The target was a transcriptional regulator of the BlaI/MecI/CopY family from Actinomycetes, possibly a single domain of the protein. The binder was a nanobody, numbered here sequentially along its chain.

Target sequence: MRRLGDLEAEIMDRLWRWKRPATVREVVDDINKERPLAYTTVMTVANILYNKGWLLRGKQGRAWVYSPVRSREEYAAALMEDGLGTSEDRPVALTHFVQQLGADELSALRKALRAAGRQDRS

Starting nanobody: QVQLQESGGGLVQAGGSLRLSCAASGNPRRFSLMGWYRQAPGKEREFVAGINYEGITLYADSVKGRFTISRDNAKNTVYLQMNSLKPEDTAVYYCAVQGLFSPPTPGGFDYWGQGTQVTVSS

Predicted starting complex, target first:
Amino acid sequence: MRRLGDLEAEIMDRLWRWKRPATVREVVDDINKERPLAYTTVMTVANILYNKGWLLRGKQGRAWVYSPVRSREEYAAALMEDGLGTSEDRPVALTHFVQQLGADELSALRKALRAAGRQDRS
Amino acid sequence: QVQLQESGGGLVQAGGSLRLSCAASGNPRRFSLMGWYRQAPGKEREFVAGINYEGITLYADSVKGRFTISRDNAKNTVYLQMNSLKPEDTAVYYCAVQGLFSPPTPGGFDYWGQGTQVTVSS
């Protein structure tokens, strides 16, 4: 349910790279550098992403301006949480996940755990 | 289980300034999106400003250049600095947030404050 379709991914990828609000025109113009695609097609899918809660939007003049609700990394974290939520034994699921990590990922995880431990006293 | 506590509303003369604050407590404690909406009597609730975790902002045209949104991720607090206030800014202002692990939903925001009244006299 959280998987992006092809055009949805093309829109989100640009908005994540740009790290600023953007119009449908800006997205269309960039996609059209690689393949032709109609403005109305991109607009329809951007509105679908907004209605699915992937995009925040605002009106600027007569045009909609969009920005991602989540960063690419926050989206990845949400997918991980969804996967974990299907488990009846989350510690075991986490053990399986950790066992598949490479050395660089394990190092990053240890650093993240130290930071989370310092913040867990709310 | 998130509780949102707005503050900073009140009565102010046209041309004046107010700073709204909204502190989030409870669970979840991490938010991908924080923002402000407002509702004037007899009107629909409208978007005012939003800010994602990375600090990318989006404003309604009616407040752009006058209002500034910011957030403090360590305190889970979002702010709205409102300058050059006009009588048409009179409304109940609502804080809204989206939890990092919340599934995407239409409209995006999962949790809403009770609102704080802002009244701008001429």
């Amino acid at each position: 349910m959280r998987r992006l379709g092809d055009l949805e991914a093309e829109i989100m990828d640009r908005l994540w790279r740009w790290k600023r609000p953007a119009t449908v025109r800006e997205v269309v113009d960039d996609i059209n550098k690689e393949r032709p695609l109609a403005y109305t097609t991109v607009m329809t899918v951007a509105n679908i992403l907004y209605n699915k809660g992937w995009l925040l939007r605002g009106k600027q003049g007569r045009a909609w301006v969009y920005s991602p609700v989540r960063s690419r990394e926050e989206y990845a974290a949400a997918l991980m949480e969804d996967g974990l939520g299907t488990s009846e034994d989350r510690p075991v699921a986490l053990t399986h996940f950790v066992q598949q990590l490479g050395a660089d990922e394990l190092s990053a995880l240890r650093k993240a755990l130290r930071a989370a431990g310092r913040q867990d006293r709310s | 289980q998130v509780q949102l506590q707005e503050s900073g509303g009140g009565l102010v003369q046209a041309g004046g300034s107010l700073r709204l604050s909204c502190a989030a407590s409870g669970n979840p404690r991490r938010f991908s999106l924080m923002g402000w909406y407002r509702q004037a009597p007899g009107k629909e609730r409208e978007f005012v400003a939003g800010i994602n975790y990375e600090g990318i902002t989006l404003y309604a045209d009616s407040v752009k250049g006058r209002f500034t949104i910011s957030r403090d991720n360590a305190k889970n607090t979002v702010y709205l600095q409102m300058n050059s206030l006009k009588p048409e800014d009179t409304a109940v202002y609502y804080c809204a947030v989206q939890g990092l692990f919340s599934p995407p939903t239409p409209g995006g925001f999962d949790y809403w404050g009770q609102g704080t009244q802002v009244t701008v006299s001429s």

The site on the target included the K19–P21 loop, the strands around L56 and S67, the V69–S71 loop, and helical surfaces at Y50–K52 and E74–E81. All structures and binding outcomes were computational predictions, untested by experiment. Mutations always refer to the nanobody.

## Variant 1: P103L+G107D

In CDR3, P103 had no steady target contact and G107 only grazed target Y50. The variant ranked worse than the starting design. It had no reliable binding pose, so contacts could not explain the loss. Replacing a proline and a glycine together may have changed the loop's shape.

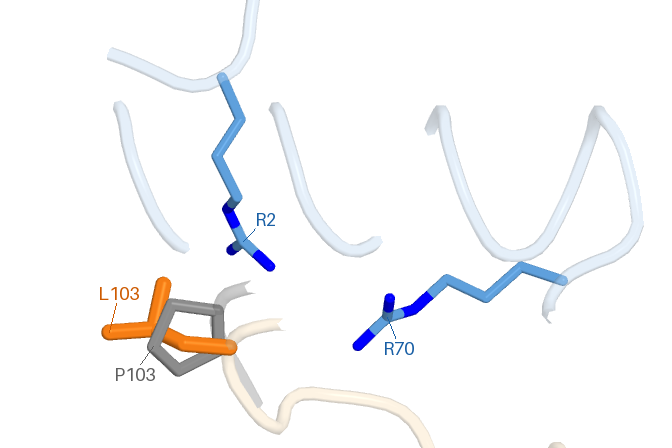
P103L is shown with target R2 and R70, with the old side chain in gray, the new one in orange and target residues in blue. These views use one predicted model apiece and draw its polar contacts as dashes; the text counts only contacts that most of the models share.

## Variant 2: L33F+G107E

L33 in CDR1 packed against target L56 and V69, while G107 lay at the edge of target Y50. The pair was expected to hurt binding, and the complex could not be modelled with confidence. Phenylalanine may have crowded the hydrophobic patch, or an acidic side chain may again have been unsuitable at 107.

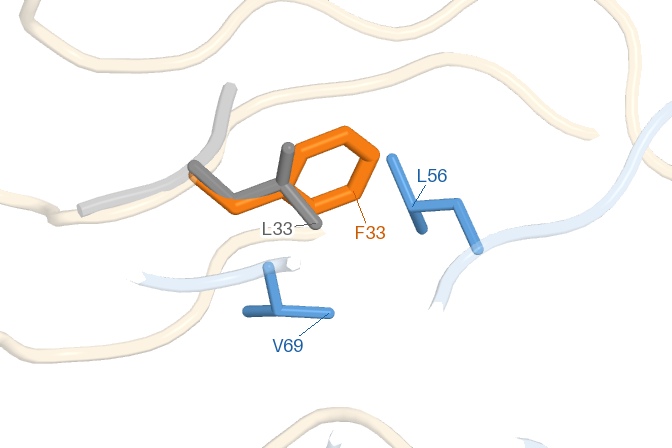
L33F is shown with target L56 and V69.

## Variant 3: P106R

P106 in CDR3 rested against target N51. Predicted binding was essentially unchanged, and the starting design was retained. Arginine packed against the same residue, apparently adding little despite its length and charge.

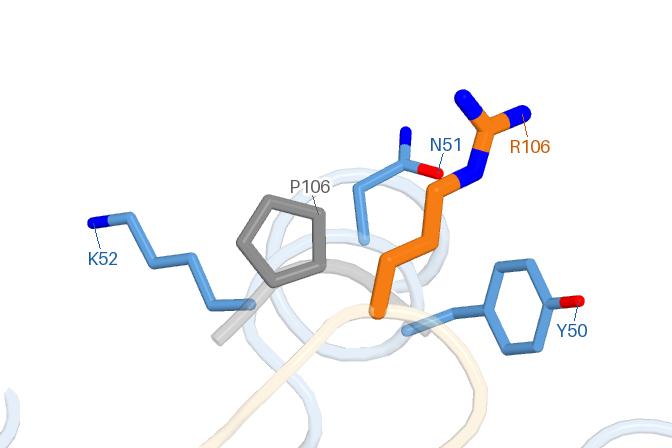
P106R is shown with target Y50, N51 and K52.

## Variant 4: Q98N

Q98 in CDR3 lightly touched target G53, V69 and R70. This variant was predicted to bind more tightly and became the best design so far. N98 still only brushed V69 and R70, but binder R30 gained a salt bridge to target E74. The benefit may have been indirect, with the shorter amide letting the loops settle differently.

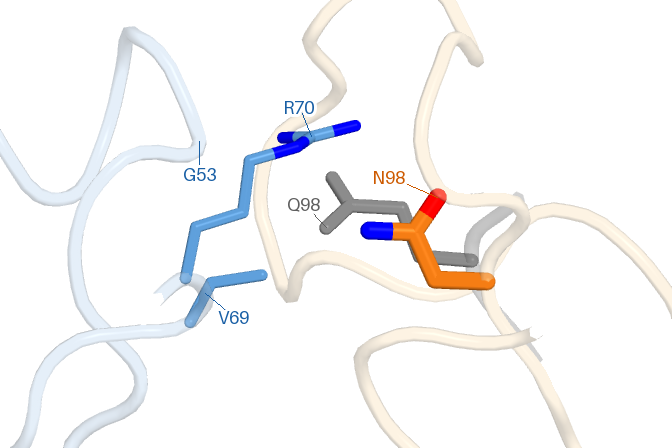
Q98N is shown with target G53, V69 and R70.

## Variant 5: S32R+T105N

S32 in CDR1 made slight contact with target V69, R70 and E74, as did T105 in CDR3 with target K52 and G53. The result was a large predicted loss, and the mutations were dropped. No dependable pose emerged. A long, positive side chain may have fitted poorly beside target R70, although T105N could also have been responsible.

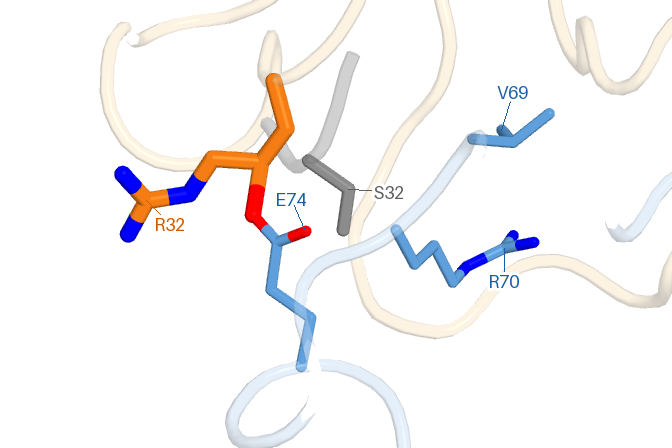
S32R is shown with target V69, R70 and E74.

## Variant 6: L58G+N98D

L58 in CDR2 packed against target P21, L56 and R57, and N98 skimmed target V69 and R70. The variant ranked far worse than the best design so far and lacked a reliable pose. Glycine removed a hydrophobic side chain from the target's strand surface, a plausible cause that could not be separated from the new charge at 98.

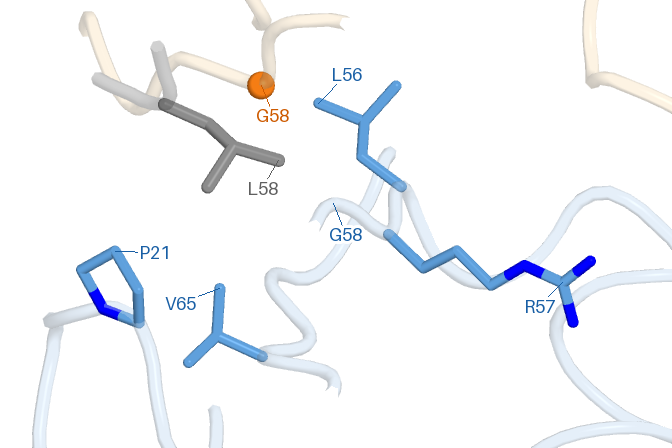
L58G is shown with target P21, L56, R57, G58 and V65.

## Variant 7: S32T+E54A+T105H+F109G

E54 in CDR2 formed a salt bridge with target K19 and packed against S71, close to the like-charged E73. The other residues touched the target lightly: S32 at V69, R70 and E74, T105 at K52 and G53, and F109 at L56. Together the mutations were expected to hurt binding greatly. The pose was uncertain, but losing the salt bridge or the aromatic ring at 109 may have contributed.

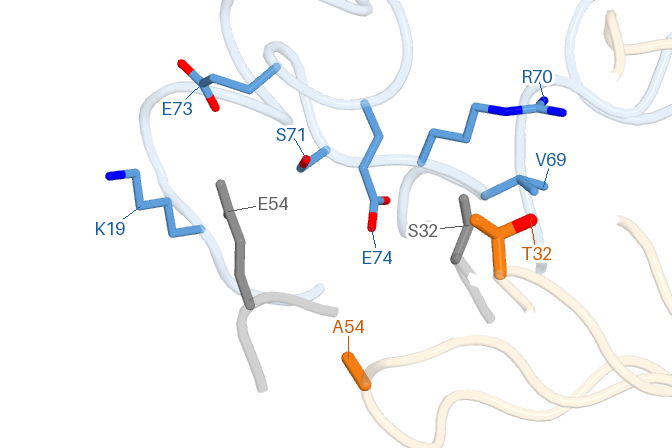
S32T and E54A are shown with target K19, V69, R70, S71, E73 and E74.

## Variant 8: N98G+L100R

N98 brushed target V69 and R70. L100, also in CDR3, hydrogen-bonded through its backbone to target R70 and packed against E74. Weaker binding was predicted, and the variant was set aside.

R100 kept the backbone bond and formed a salt bridge with target E81, and a few contacts appeared elsewhere. However, binder R30 lost its salt bridge to E74, F101 its packing on A77, and S102 its backbone bond to R70. The new contacts apparently did not make up for these losses.

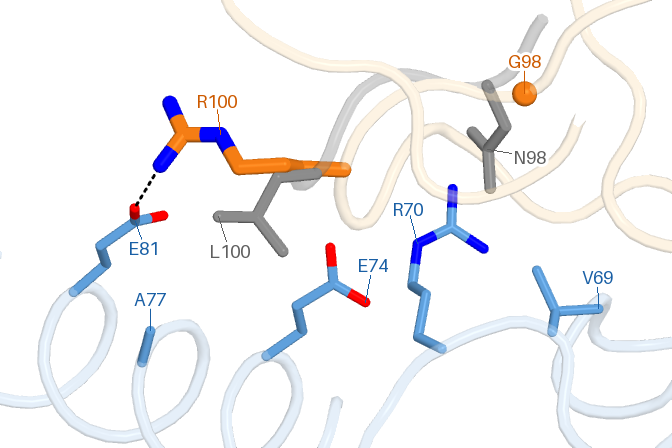
L100R and N98G are shown with target V69, R70, E74, A77 and E81.

## Variant 9: T57A

T57 in CDR2 made only marginal contact with target P21. The variant ranked about level with the best design so far and was not adopted. Alanine touched P21 just as lightly, suggesting that this side chain contributed little.

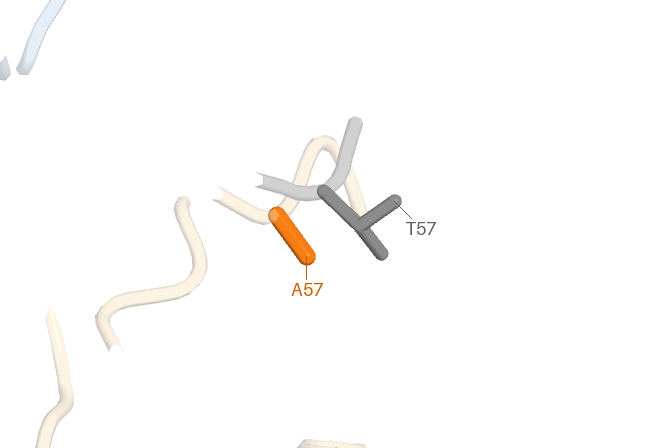
T57A is shown with no target residue close enough to be drawn.

## Variant 10: G99V+P106R

G99 in CDR3 made a backbone hydrogen bond to target R70, and P106 now only grazed target Y50 and N51. The combination gave a predicted gain and was carried forward.

V99 preserved the backbone bond. R106 packed against target Y50 and N51 and hydrogen-bonded to N51, despite lying near the positive R57. Binder G107 gained a backbone-to-backbone bond with target Y50, while N98 gained packing on V69 and L100 on R70. Because P106R alone had been neutral in the starting design, valine, perhaps with the earlier Q98N, may have steadied CDR3 so that the arginine could engage.

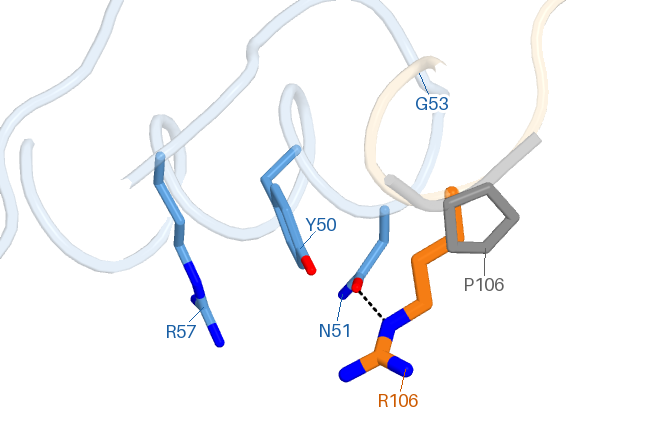
P106R is shown with target Y50, N51, G53 and R57.

## Variant 11: L100I+S102T

L100 and S102 both hydrogen-bonded through their backbones to target R70, and L100 packed against R70 and E74. Although chemically conservative, the pair was predicted to bind much more weakly. The backbone bonds survived, but I100 no longer packed against R70, and binder N98 lost a hydrogen bond to it. Both new side chains branch next to the backbone, which may have distorted the fit around R70.

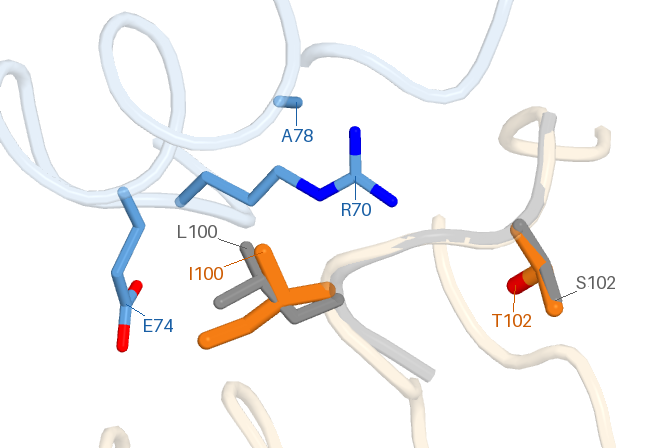
L100I and S102T are shown with target R70, E74 and A78.

## Variant 12: G50E+V99N

G50 in CDR2 lay just within reach of target L56, and V99 made a backbone bond to target R70. A large predicted loss followed, with no trustworthy pose. Glutamate may have placed a charge against a hydrophobic surface, or asparagine may have supported CDR3 less well than valine.

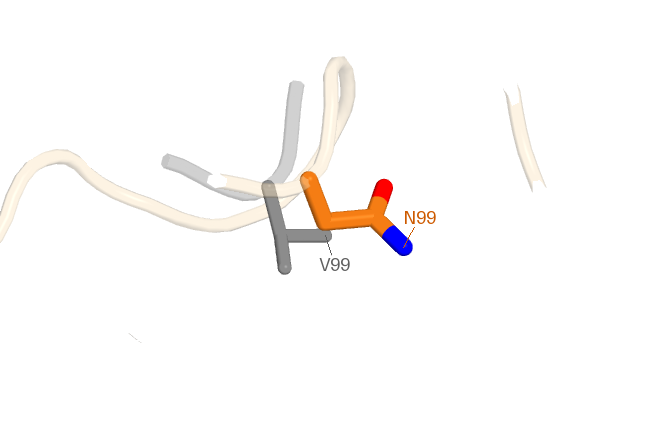
V99N is shown with no target residue close enough to be drawn.

## Variant 13: G50T+Y53T+E54I+L100W

In CDR2, G50 grazed target L56, Y53 grazed E74, and E54 formed its salt bridge with K19. L100 packed against target R70 and E74 and made a backbone bond to R70. This variant ranked far worse and was discarded.

T50 packed against target L56 and I54 against S71, while T53 and W100 hydrogen-bonded to E74. However, the K19 salt bridge and position 100's contacts with R70 disappeared. Binder N98 also lost its packing on V69 and its bond to R70, and F47 its packing on L56. The lost contacts probably mattered more than the new ones.

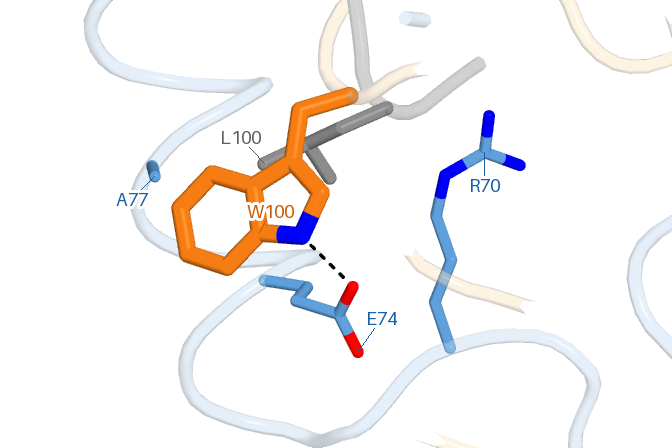
L100W is shown with target R70, E74 and A77.

## Variant 14: L33A+P104L

L33 packed against target L56 and V69, and P104 in CDR3 against target G53. The mutations were expected to help, and both were kept. A33 retained both contacts, while L104 extended its packing to target W54 and R70. Binder D61 gained a backbone bond to target K59, and F47 lost its packing on L56. Leucine may have covered more nonpolar surface and alanine may have allowed a closer approach, but neither was tested alone.

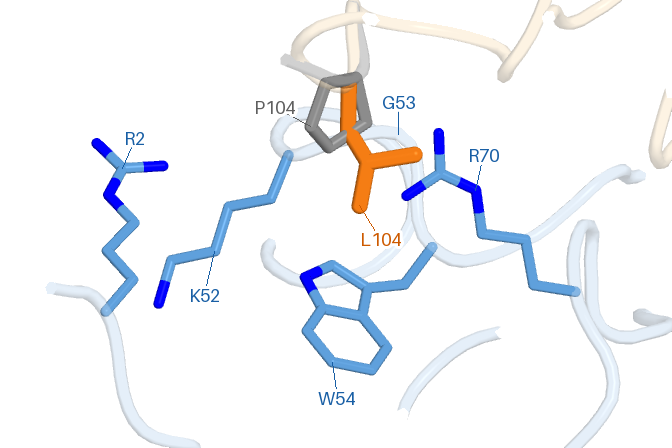
P104L is shown with target R2, K52, G53, W54 and R70.

## Variant 15: P28G+S32T+Y53R+D110S

P28 in CDR1 and D110 in CDR3 had no steady target contacts. S32 lightly touched target V69, R70 and E74, and Y53 only brushed E74. The variant was predicted to bind more tightly and became the best design so far.

T32 packed against target R70, whereas R53 still only brushed E74, and G28 and S110 made no steady contact. Binder N52 gained a hydrogen bond to the backbone of target P68, and Y59 replaced D61 as the backbone partner of target K59. Binder E54 no longer lay close to target E73. These shifts suggested a better-seated CDR2, though no single mutation could be credited. S32T was evidently tolerated here, despite its presence in variant 7.

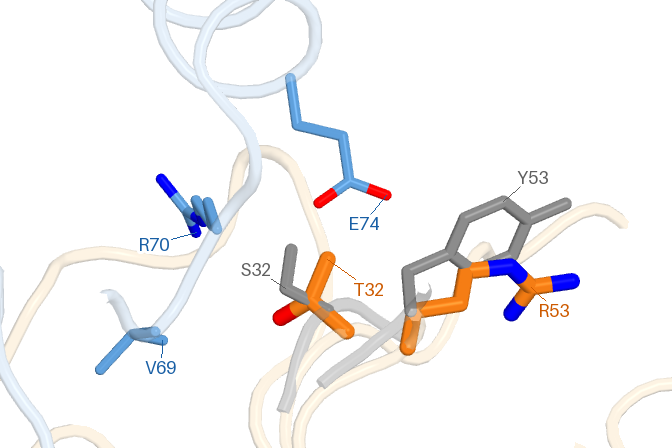
S32T and Y53R are shown with target V69, R70 and E74.

## Variant 16: I56V+F101K

I56 in CDR2 packed against target K19, R20 and P21, and F101 in CDR3 against target A77, A78 and E81. The pair produced a predicted loss and was not kept. V56 maintained the same contacts. K101 formed a salt bridge with E81 but lost the packing on both alanines, suggesting that this helical surface suited an aromatic ring better than a charge.

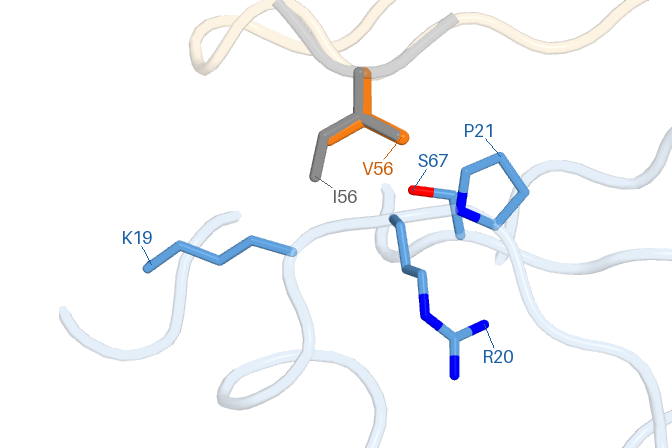
I56V is shown with target K19, R20, P21 and S67.

## Final design and interface preferences

Variant 15 was the best design overall. It ranked far better than the start, had a confidently predicted interface, and carried P28G+S32T+L33A+Y53R+Q98N+G99V+P104L+P106R+D110S.

Final nanobody: QVQLQESGGGLVQAGGSLRLSCAASGNGRRFTAMGWYRQAPGKEREFVAGINREGITLYADSVKGRFTISRDNAKNTVYLQMNSLKPEDTAVYYCAVNVLFSPLTRGGFSYWGQGTQVTVSS

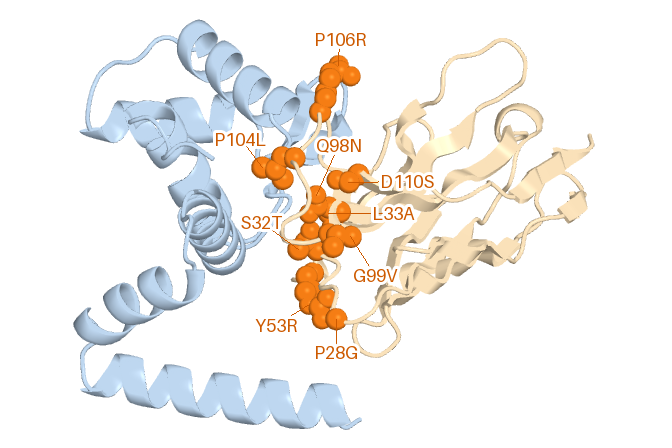
The final complex is shown with the target in pale blue, the binder in pale orange and the side chains that differ from the start as orange spheres.

The predictions favored a CDR3 fitted closely around target R70, with hydrogen bonds from binder N98 and the backbones of V99 and S102, and packing from T32, L100 and L104. They also favored hydrophobic binder side chains on the surrounding surfaces: F101 on target A77 and A78, I56 and L58 across the P21 loop and adjacent strands, and the small A33 on L56 and V69. Binder R30 and E54 supplied salt bridges to target E74 and K19, while R106 and G107 engaged target N51 and Y50.

The predictions disfavored variants that exchanged established contacts for a salt bridge to target E81, loosened the fit around R70, removed binder L58 or E54, or put an acidic residue at binder position 107. Each of these changes came with other mutations, so their individual effects remained inferences.